The target is a DUF7344 domain-containing protein from Halorussus.

Target sequence: MMDTDAPDVSDGHAGGSRGISPALDATLDLLSDKRRRYVLYSLREQGGAMSVEELAEQIASWENDDVDAQRVLADLYHSQLPRLDEAGAVAFDTDEDYVALTETDEMPLAAYLDLAAAEENVV

Starting antibody Fv, numbered sequentially along each chain: VH: QITLKESGPTLVKPTQTLTLTCTVSGFSLTSYQVHWIRQPPGKALEWLGVISLMGRGRYNAAFMSRLTITKDNSKNQVVLTMNNMDPVDTATYYCARTVSESQSFDYWGQGTLVTVSS VL: DIQMTQSPSSLSASVGDRVTITCKASQDIKKRLAWYQQKPGKAPKLLIYDATSRQTGVPDRFSGSGYGTDFTFTISSLQPEDIATYFCQQLYRQPFTFGQGTKLEIK

Modelled complex:
């Protein structure tokens, strides 16, 4: 039942009233995992799309050599890329085994990612 | 309304540097990549390069030594600089927006003809 | 670089005819192919992306097929306004190369 006292309950809109932003919360949660950040960094540099296999190899290289690419690939395929896809940050094509950025403006994901990239000294 | 528009000189002398500006509207350069393509009169289109979302240029190797692409997200501008122009570089120059998933060029500027002659 | 070989280079057909243009890639580009229409003095217009998908607002007489190296563009019933040059483009690997074009004229 809708409560007339709570504008966020009645509207459900991203960037809602009272300064609470569900879209900001979702963005910060999405960026909280280093592998999800490295996926986004790699795609933004590589023209917006790349194969999942190449992505796994790049991430394994960046995470220090104790993690092999096959373990990273499994995590990307079953956890990280589905999460990014569900959030609308990427389009994950399981038939072609590749991932591409989406062009969404609902949150300033790019702005927060730029800050994270600067802090992490990403090339 | 999504638009791209090329601006800059239409006549350049051999050895001079060409600078073209693509001004975009209706979308953000933080979300979409913009490419430069040219078409010599009566010939096929040639891809020149792109500015990545991280702000780095990626170029066709045939032009790499004399081509620079930069952008200013806040000004909605993407700038092509091509050094040491030659009459064979006479072409219509286009900027175009790409969609990351398909990589296709869904919106193009009208193009600007650049003539390189003495 | 991936070379795109387009044929024919020119074509003359009557209104109502079925028109077919082919494009062959020098290597496997999967579905990463677009078709464009370019009228004289104008910028190219995207018609087909991902080999088979029609861009919004493009009439359904325009279609694309193929995967890998061999691709086909079809106009099912040629209209007078379809006079143009048509280009394929591979979008698999930079530099994104174009076919040389097919100039289509009405008899």
């Amino acid at each position: 039942m809708m409560d007339t006292d709570a504008p966020d309950v009645s509207d459900g809109h991203a960037g809602g009233s009272r300064g609470i932003s569900p879209a900001l919360d979702a963005t910060l949660d999405l960026l909280s995992d280093k592998r999800r950040r490295y996926v986004l960094y790699s795609l933004r540099e590589q023209g917006g799309a790349m194969s999942v296999e190449e992505l796994a190899e790049q991430i394994a290289s960046w995470e220090n050599d104790d993690v092999d690419a096959q373990r990273v690939l499994a995590d990307l395929y079953h956890s990280q890329l589905p999460r990014l896809d569900e959030a609308g940050a990427v389009a994950f094509d399981t038939d072609e085994d590749y991932v591409a950025l989406t062009e969404t403006d609902e949150m300033p994901l790019a702005a927060y990612l730029d800050l994270a990239a600067a802090e992490e000294n990403v090339v | 309304q999504i638009t791209l528009k090329e601006s800059g000189p239409t006549l350049v002398k051999p050895t001079q540097t060409l600078t073209l500006t693509c001004t975009v509207s209706g979308f953000s350069l933080t979300s979409y990549q913009v490419h430069w393509i040219r078409q010599p009169p009566g010939k096929a289109l040639e891809w020149l390069g792109v500015i990545s979302l991280m702000g780095r240029g990626r170029y066709n190797a045939a032009f790499m030594s004399r081509l620079t692409i930069t952008k200013d997200n806040s000004k909605n501008q993407v700038v092509l600089t091509m050094n040491n122009m030659d009459p064979v570089d006479t072409a219509t120059y286009y900027c175009a927006r790409t969609v990351s998933e398909s990589q296709s060029f869904d919106y193009w500027g009208q193009g600007t003809l650049v003539t390189v002659s003495s | 670089d991936i070379q795109m070989t387009q044929s024919p280079s020119s074509l003359s057909a009557s209104v109502g005819d079925r028109v077919t243009i082919t494009c062959k890639a020098s290597q496997d580009i999967k579905k990463r192919l677009a078709w464009y229409q370019q009228k004289p003095g104008k910028a190219p217009k995207l018609l087909i992306y991902d080999a088979t998908s029609r861009q919004t607002g493009v009439p359904d007489r325009f279609s694309g097929s193929g995967y890998g190296t061999d691709f086909t563009f079809t106009i099912s019933s040629l209209q007078p306004e379809d006079i143009a040059t048509y280009f394929c483009q591979q979008l698999y690997r930079q530099p994104f190369t174009f076919g040389q074009g097919t100039k289509l004229e009405i008899k």

All structures and binding outcomes described here come from computation rather than measurement.

Heavy-chain L53W scores far below the starting design. In CDR-H2, L53 rests against target R44, and their backbones share a hydrogen bond. The variant cannot be placed reliably on the target, perhaps because the bulky indole prevents the close approach that this bond requires.

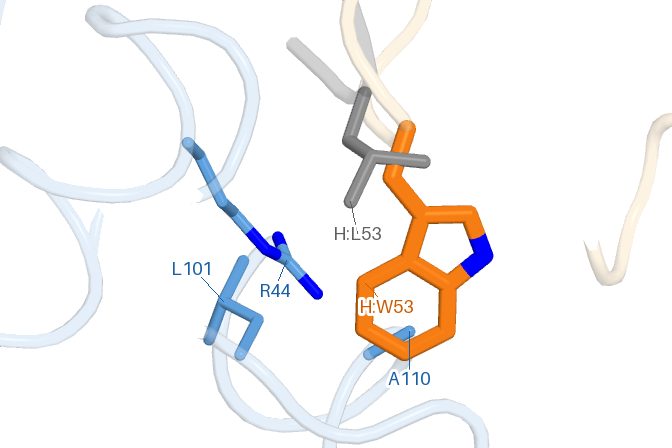
Heavy-chain L53W near target R44, L101 and A110, with the old side chain gray, the new one orange and target residues blue. Dashes in these pictures mark polar contacts in a single prediction; the description keeps to bonds found in a majority of the models.

Heavy-chain S31Y/Y32N brings a large predicted loss relative to the start. In CDR-H1, S31 only grazes target E103 and D105, while Y32 lies against E103. The variant has no dependable binding pose. Removing one aromatic ring or adding its neighbor could be responsible, and the pair does not separate these effects.

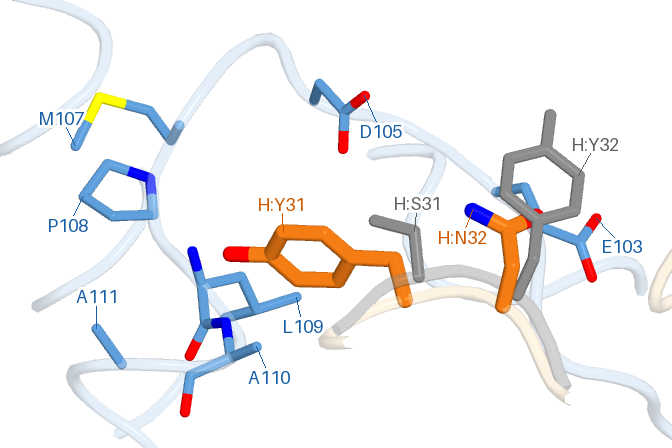
Heavy-chain S31Y/Y32N laid onto the earlier pose, near target E103, D105 and M107 through A111.

With heavy-chain T98R, the antibody is predicted to bind much more weakly than the start. T98, in CDR-H3, makes only marginal contact with target E103, yet replacing it leaves the complex poorly defined. A long, charged side chain may be hard to accommodate here.

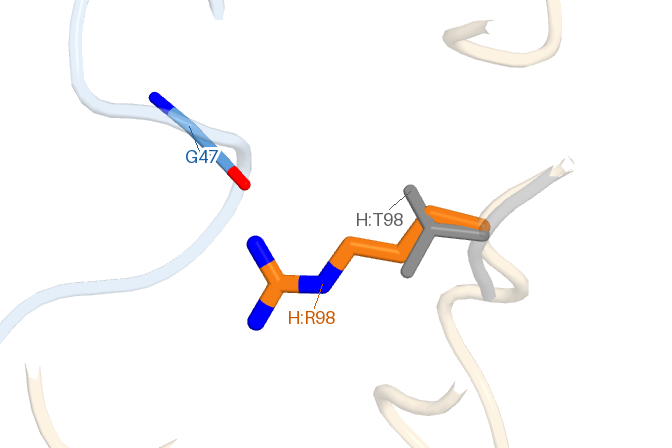
Heavy-chain T98R laid onto the earlier pose, near target G47.

Heavy-chain S100G underperforms the start in silico. This CDR-H3 serine sits against target G48 and L101 and hydrogen-bonds to target E103 through both backbone and side chain. Glycine removes the hydroxyl and may loosen the loop, which could explain the variant's uncertain placement.

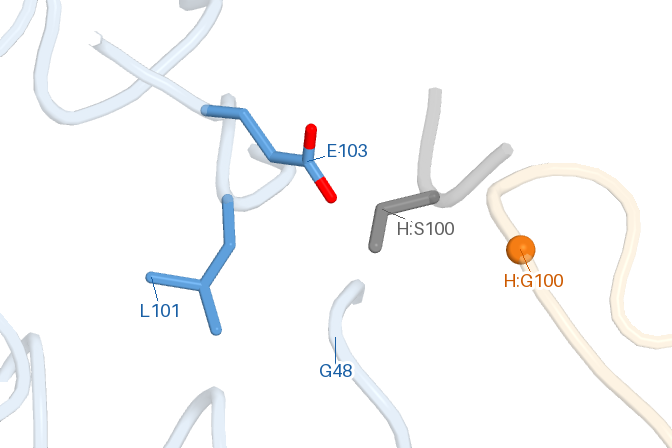
Heavy-chain S100G with target G48, L101 and E103.

Heavy-chain Q33H scores below the start. Q33, in CDR-H1, contacts target G47 and hydrogen-bonds to its backbone. No reliable pose emerges with histidine, whose rigid ring may not reproduce the reach and geometry of the glutamine amide.

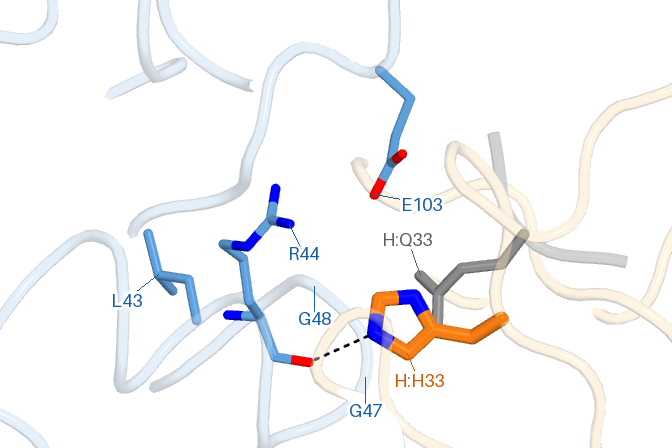
Heavy-chain Q33H with target L43, R44, G47, G48 and E103.

Heavy-chain R56N is predicted to bind more tightly than the start and becomes the best design so far. In CDR-H2, R56 forms a salt bridge with target E45, leans on E45 and V123, and hydrogen-bonds to the V123 backbone. Asparagine keeps that backbone bond and the packing against E45, but exchanges the salt bridge for a hydrogen bond. A compact amide appears to suit this site better than a long, flexible cation.

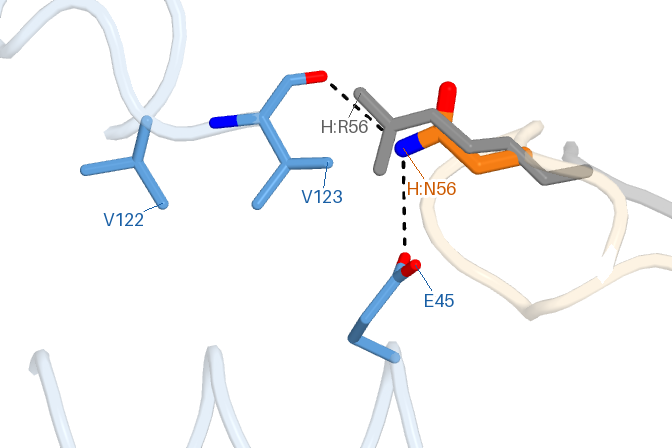
Heavy-chain R56N with target E45, V122 and V123.

Combining heavy-chain N56R with light-chain Q94R gives a large predicted loss against the best design so far. The reversion removes the asparagine that bonds to target E45 and V123, while Q94, in CDR-L3, only brushes target G47. The variant's pose is unresolved. The reversion probably contributes, given the preceding comparison, but the effect of Q94R alone is untested.

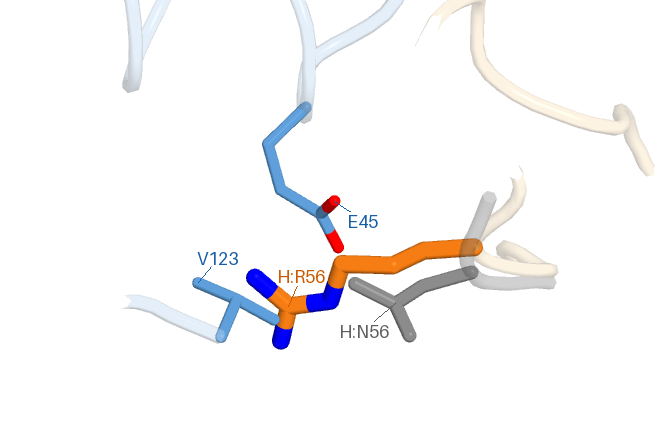
Heavy-chain N56R laid onto the earlier pose, near target E45 and V123.

Heavy-chain E101R with light-chain L91V outperforms the best design so far in silico, and both substitutions are carried forward. Heavy-chain E101 contacts target A91 and A100, whereas arginine retains only A91. Neither leucine nor valine at light-chain 91 touches the target consistently. Removing a negative charge facing an acidic target may help, but the contacts do not explain the gain, and neither substitution can be credited alone.

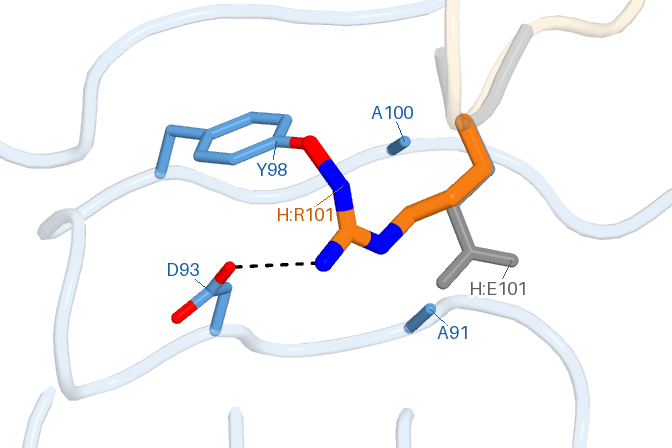
Heavy-chain E101R with target A91, D93, Y98 and A100.

Heavy-chain N56R/R101W scores far below the updated design. Beforehand, N56 hydrogen-bonds to target E45 and R101 rests on target A91; afterward, no trustworthy complex is obtained. The return to arginine at 56 is a likely contributor, and a bulky tryptophan at 101 may add to the cost.

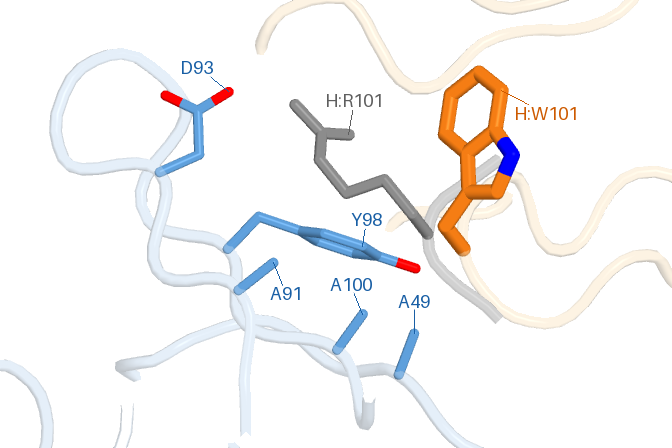
Heavy-chain R101W with target A49, A91, D93, Y98 and A100.

Light-chain R32K scores about level with the best design so far and is not retained. In CDR-L1, R32 lies against target Y98 and hydrogen-bonds to it, whereas lysine makes no lasting target contact. This interaction therefore seems to contribute little to predicted affinity.

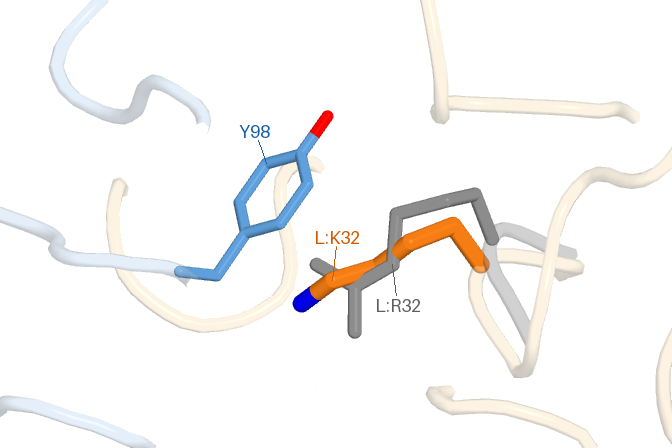
Light-chain R32K with target Y98.

Heavy-chain R101Q leaves predicted binding essentially unchanged, so R101 stays. Glutamine preserves the contact with target A91 and adds one with A100. A positive charge thus appears unnecessary here, since a neutral polar side chain serves about as well.

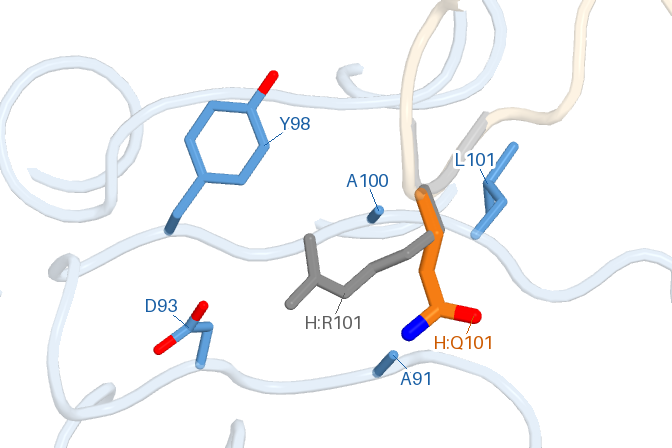
Heavy-chain R101Q with target A91, D93, Y98, A100 and L101.

Heavy-chain T98H yields a predicted gain and joins the best design so far. Threonine grazes target E103, and histidine only lightly touches E103 and G47. Elsewhere, heavy-chain L53 gains a backbone hydrogen bond to target R44 and heavy-chain M54 meets target Y41, while light-chain K31 loses contact with target E96. The benefit may be indirect: histidine, shorter than arginine and mostly neutral, could help seat the neighboring loops.

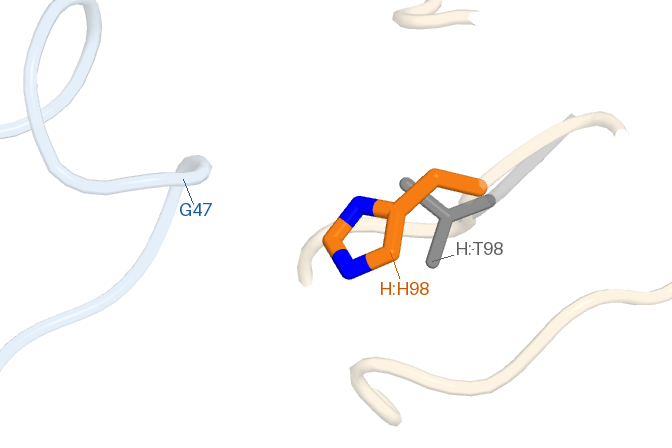
Heavy-chain T98H with target G47.

Heavy-chain Y32D is predicted to bind far more weakly than this new best design. The ring that lay against target E103 gives way to a carboxylate close to that like charge, and heavy-chain S100 loses its hydrogen bonds to E103. Repulsion is a plausible cause. New hydrogen bonds from heavy-chain R58 to target Q46 and the E45 backbone do not compensate, nor does renewed contact between light-chain K31 and target E96.

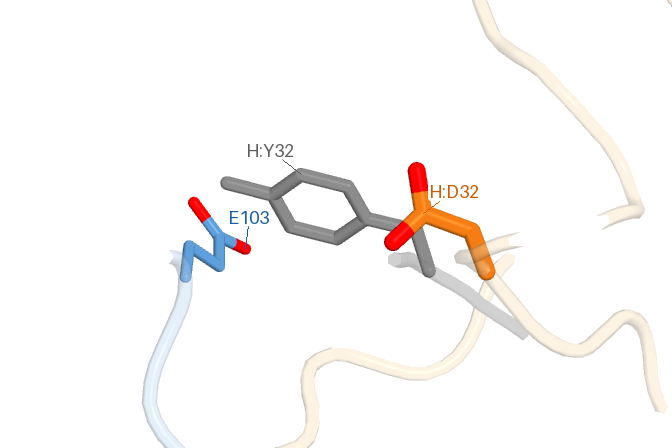
Heavy-chain Y32D with target E103.

In silico, heavy-chain M54W/Q103T greatly underperforms the best design so far. M54 fits against Y41, R44 and E45 on a target helix, and Q103 hydrogen-bonds to the backbone of target G47. The variant has no well-defined pose. Tryptophan may be too bulky or threonine too short, but their effects cannot be separated.

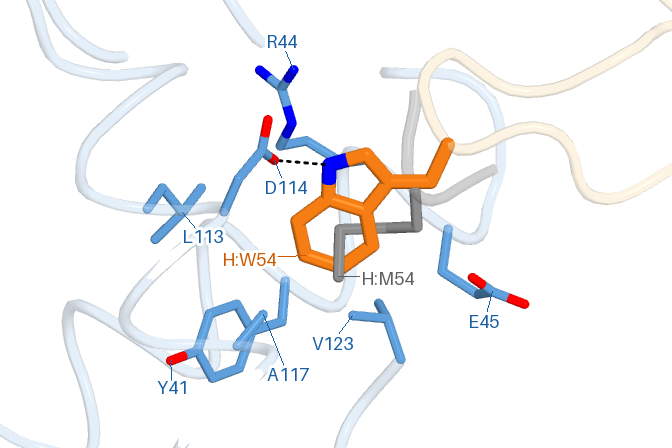
Heavy-chain M54W with target residues including Y41, R44 and E45.

For heavy-chain L53K, the result is a large predicted loss against the best design so far. L53 packs against target R44 and hydrogen-bonds to it through the backbone, whereas the lysine variant cannot be positioned with confidence. Lysine may repel R44. Together with L53W, this suggests a preference for a moderately sized nonpolar side chain.

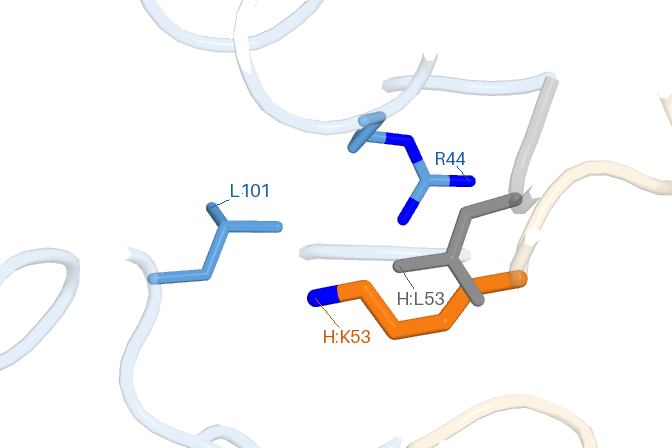
Heavy-chain L53K laid onto the earlier pose, near target R44 and L101.

The best design overall carries heavy-chain R56N/T98H/E101R and light-chain L91V. It scores far above the start, and its interface is predicted with confidence.

Final sequence: VH: QITLKESGPTLVKPTQTLTLTCTVSGFSLTSYQVHWIRQPPGKALEWLGVISLMGNGRYNAAFMSRLTITKDNSKNQVVLTMNNMDPVDTATYYCARHVSRSQSFDYWGQGTLVTVSS VL: DIQMTQSPSSLSASVGDRVTITCKASQDIKKRLAWYQQKPGKAPKLLIYDATSRQTGVPDRFSGSGYGTDFTFTISSLQPEDIATYFCQQVYRQPFTFGQGTKLEIK

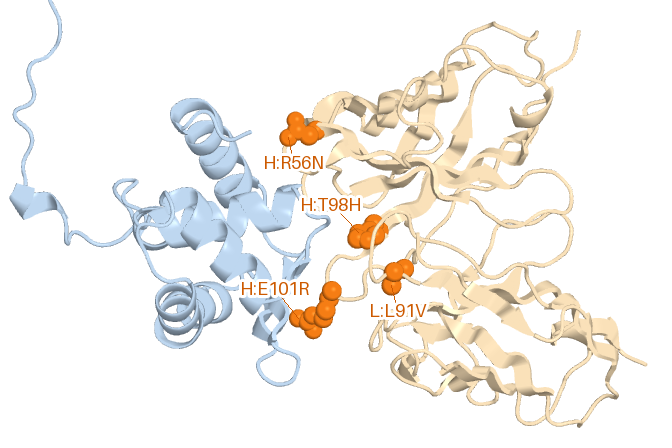
The final complex, with the target pale blue, the binder pale orange and side chains that differ from the start as orange spheres.

The predictions favor an interface carried mainly by the heavy chain. Against the target helix bearing Y41, R44 and E45, they favor aliphatic L53, flexible nonpolar M54 and a short amide at heavy-chain 56, with heavy-chain S52 hydrogen-bonding to E45 and R58 forming a salt bridge with it. The backbone of target G47 is met by the amide of heavy-chain Q103, although Q103 and M54 are tested only together. Target E103 is best served by the ring of heavy-chain Y32 and the hydroxyl of S100. Elsewhere in the heavy chain, glutamine is preferred to histidine at 33, histidine leads at 98, and arginine or glutamine suits 101. The light-chain contact with target Y98 appears dispensable.

The predictions disfavor tryptophan or lysine at heavy-chain 53, arginine at 56 or 98, glycine at 100, and a negative charge at 32 beside target E103.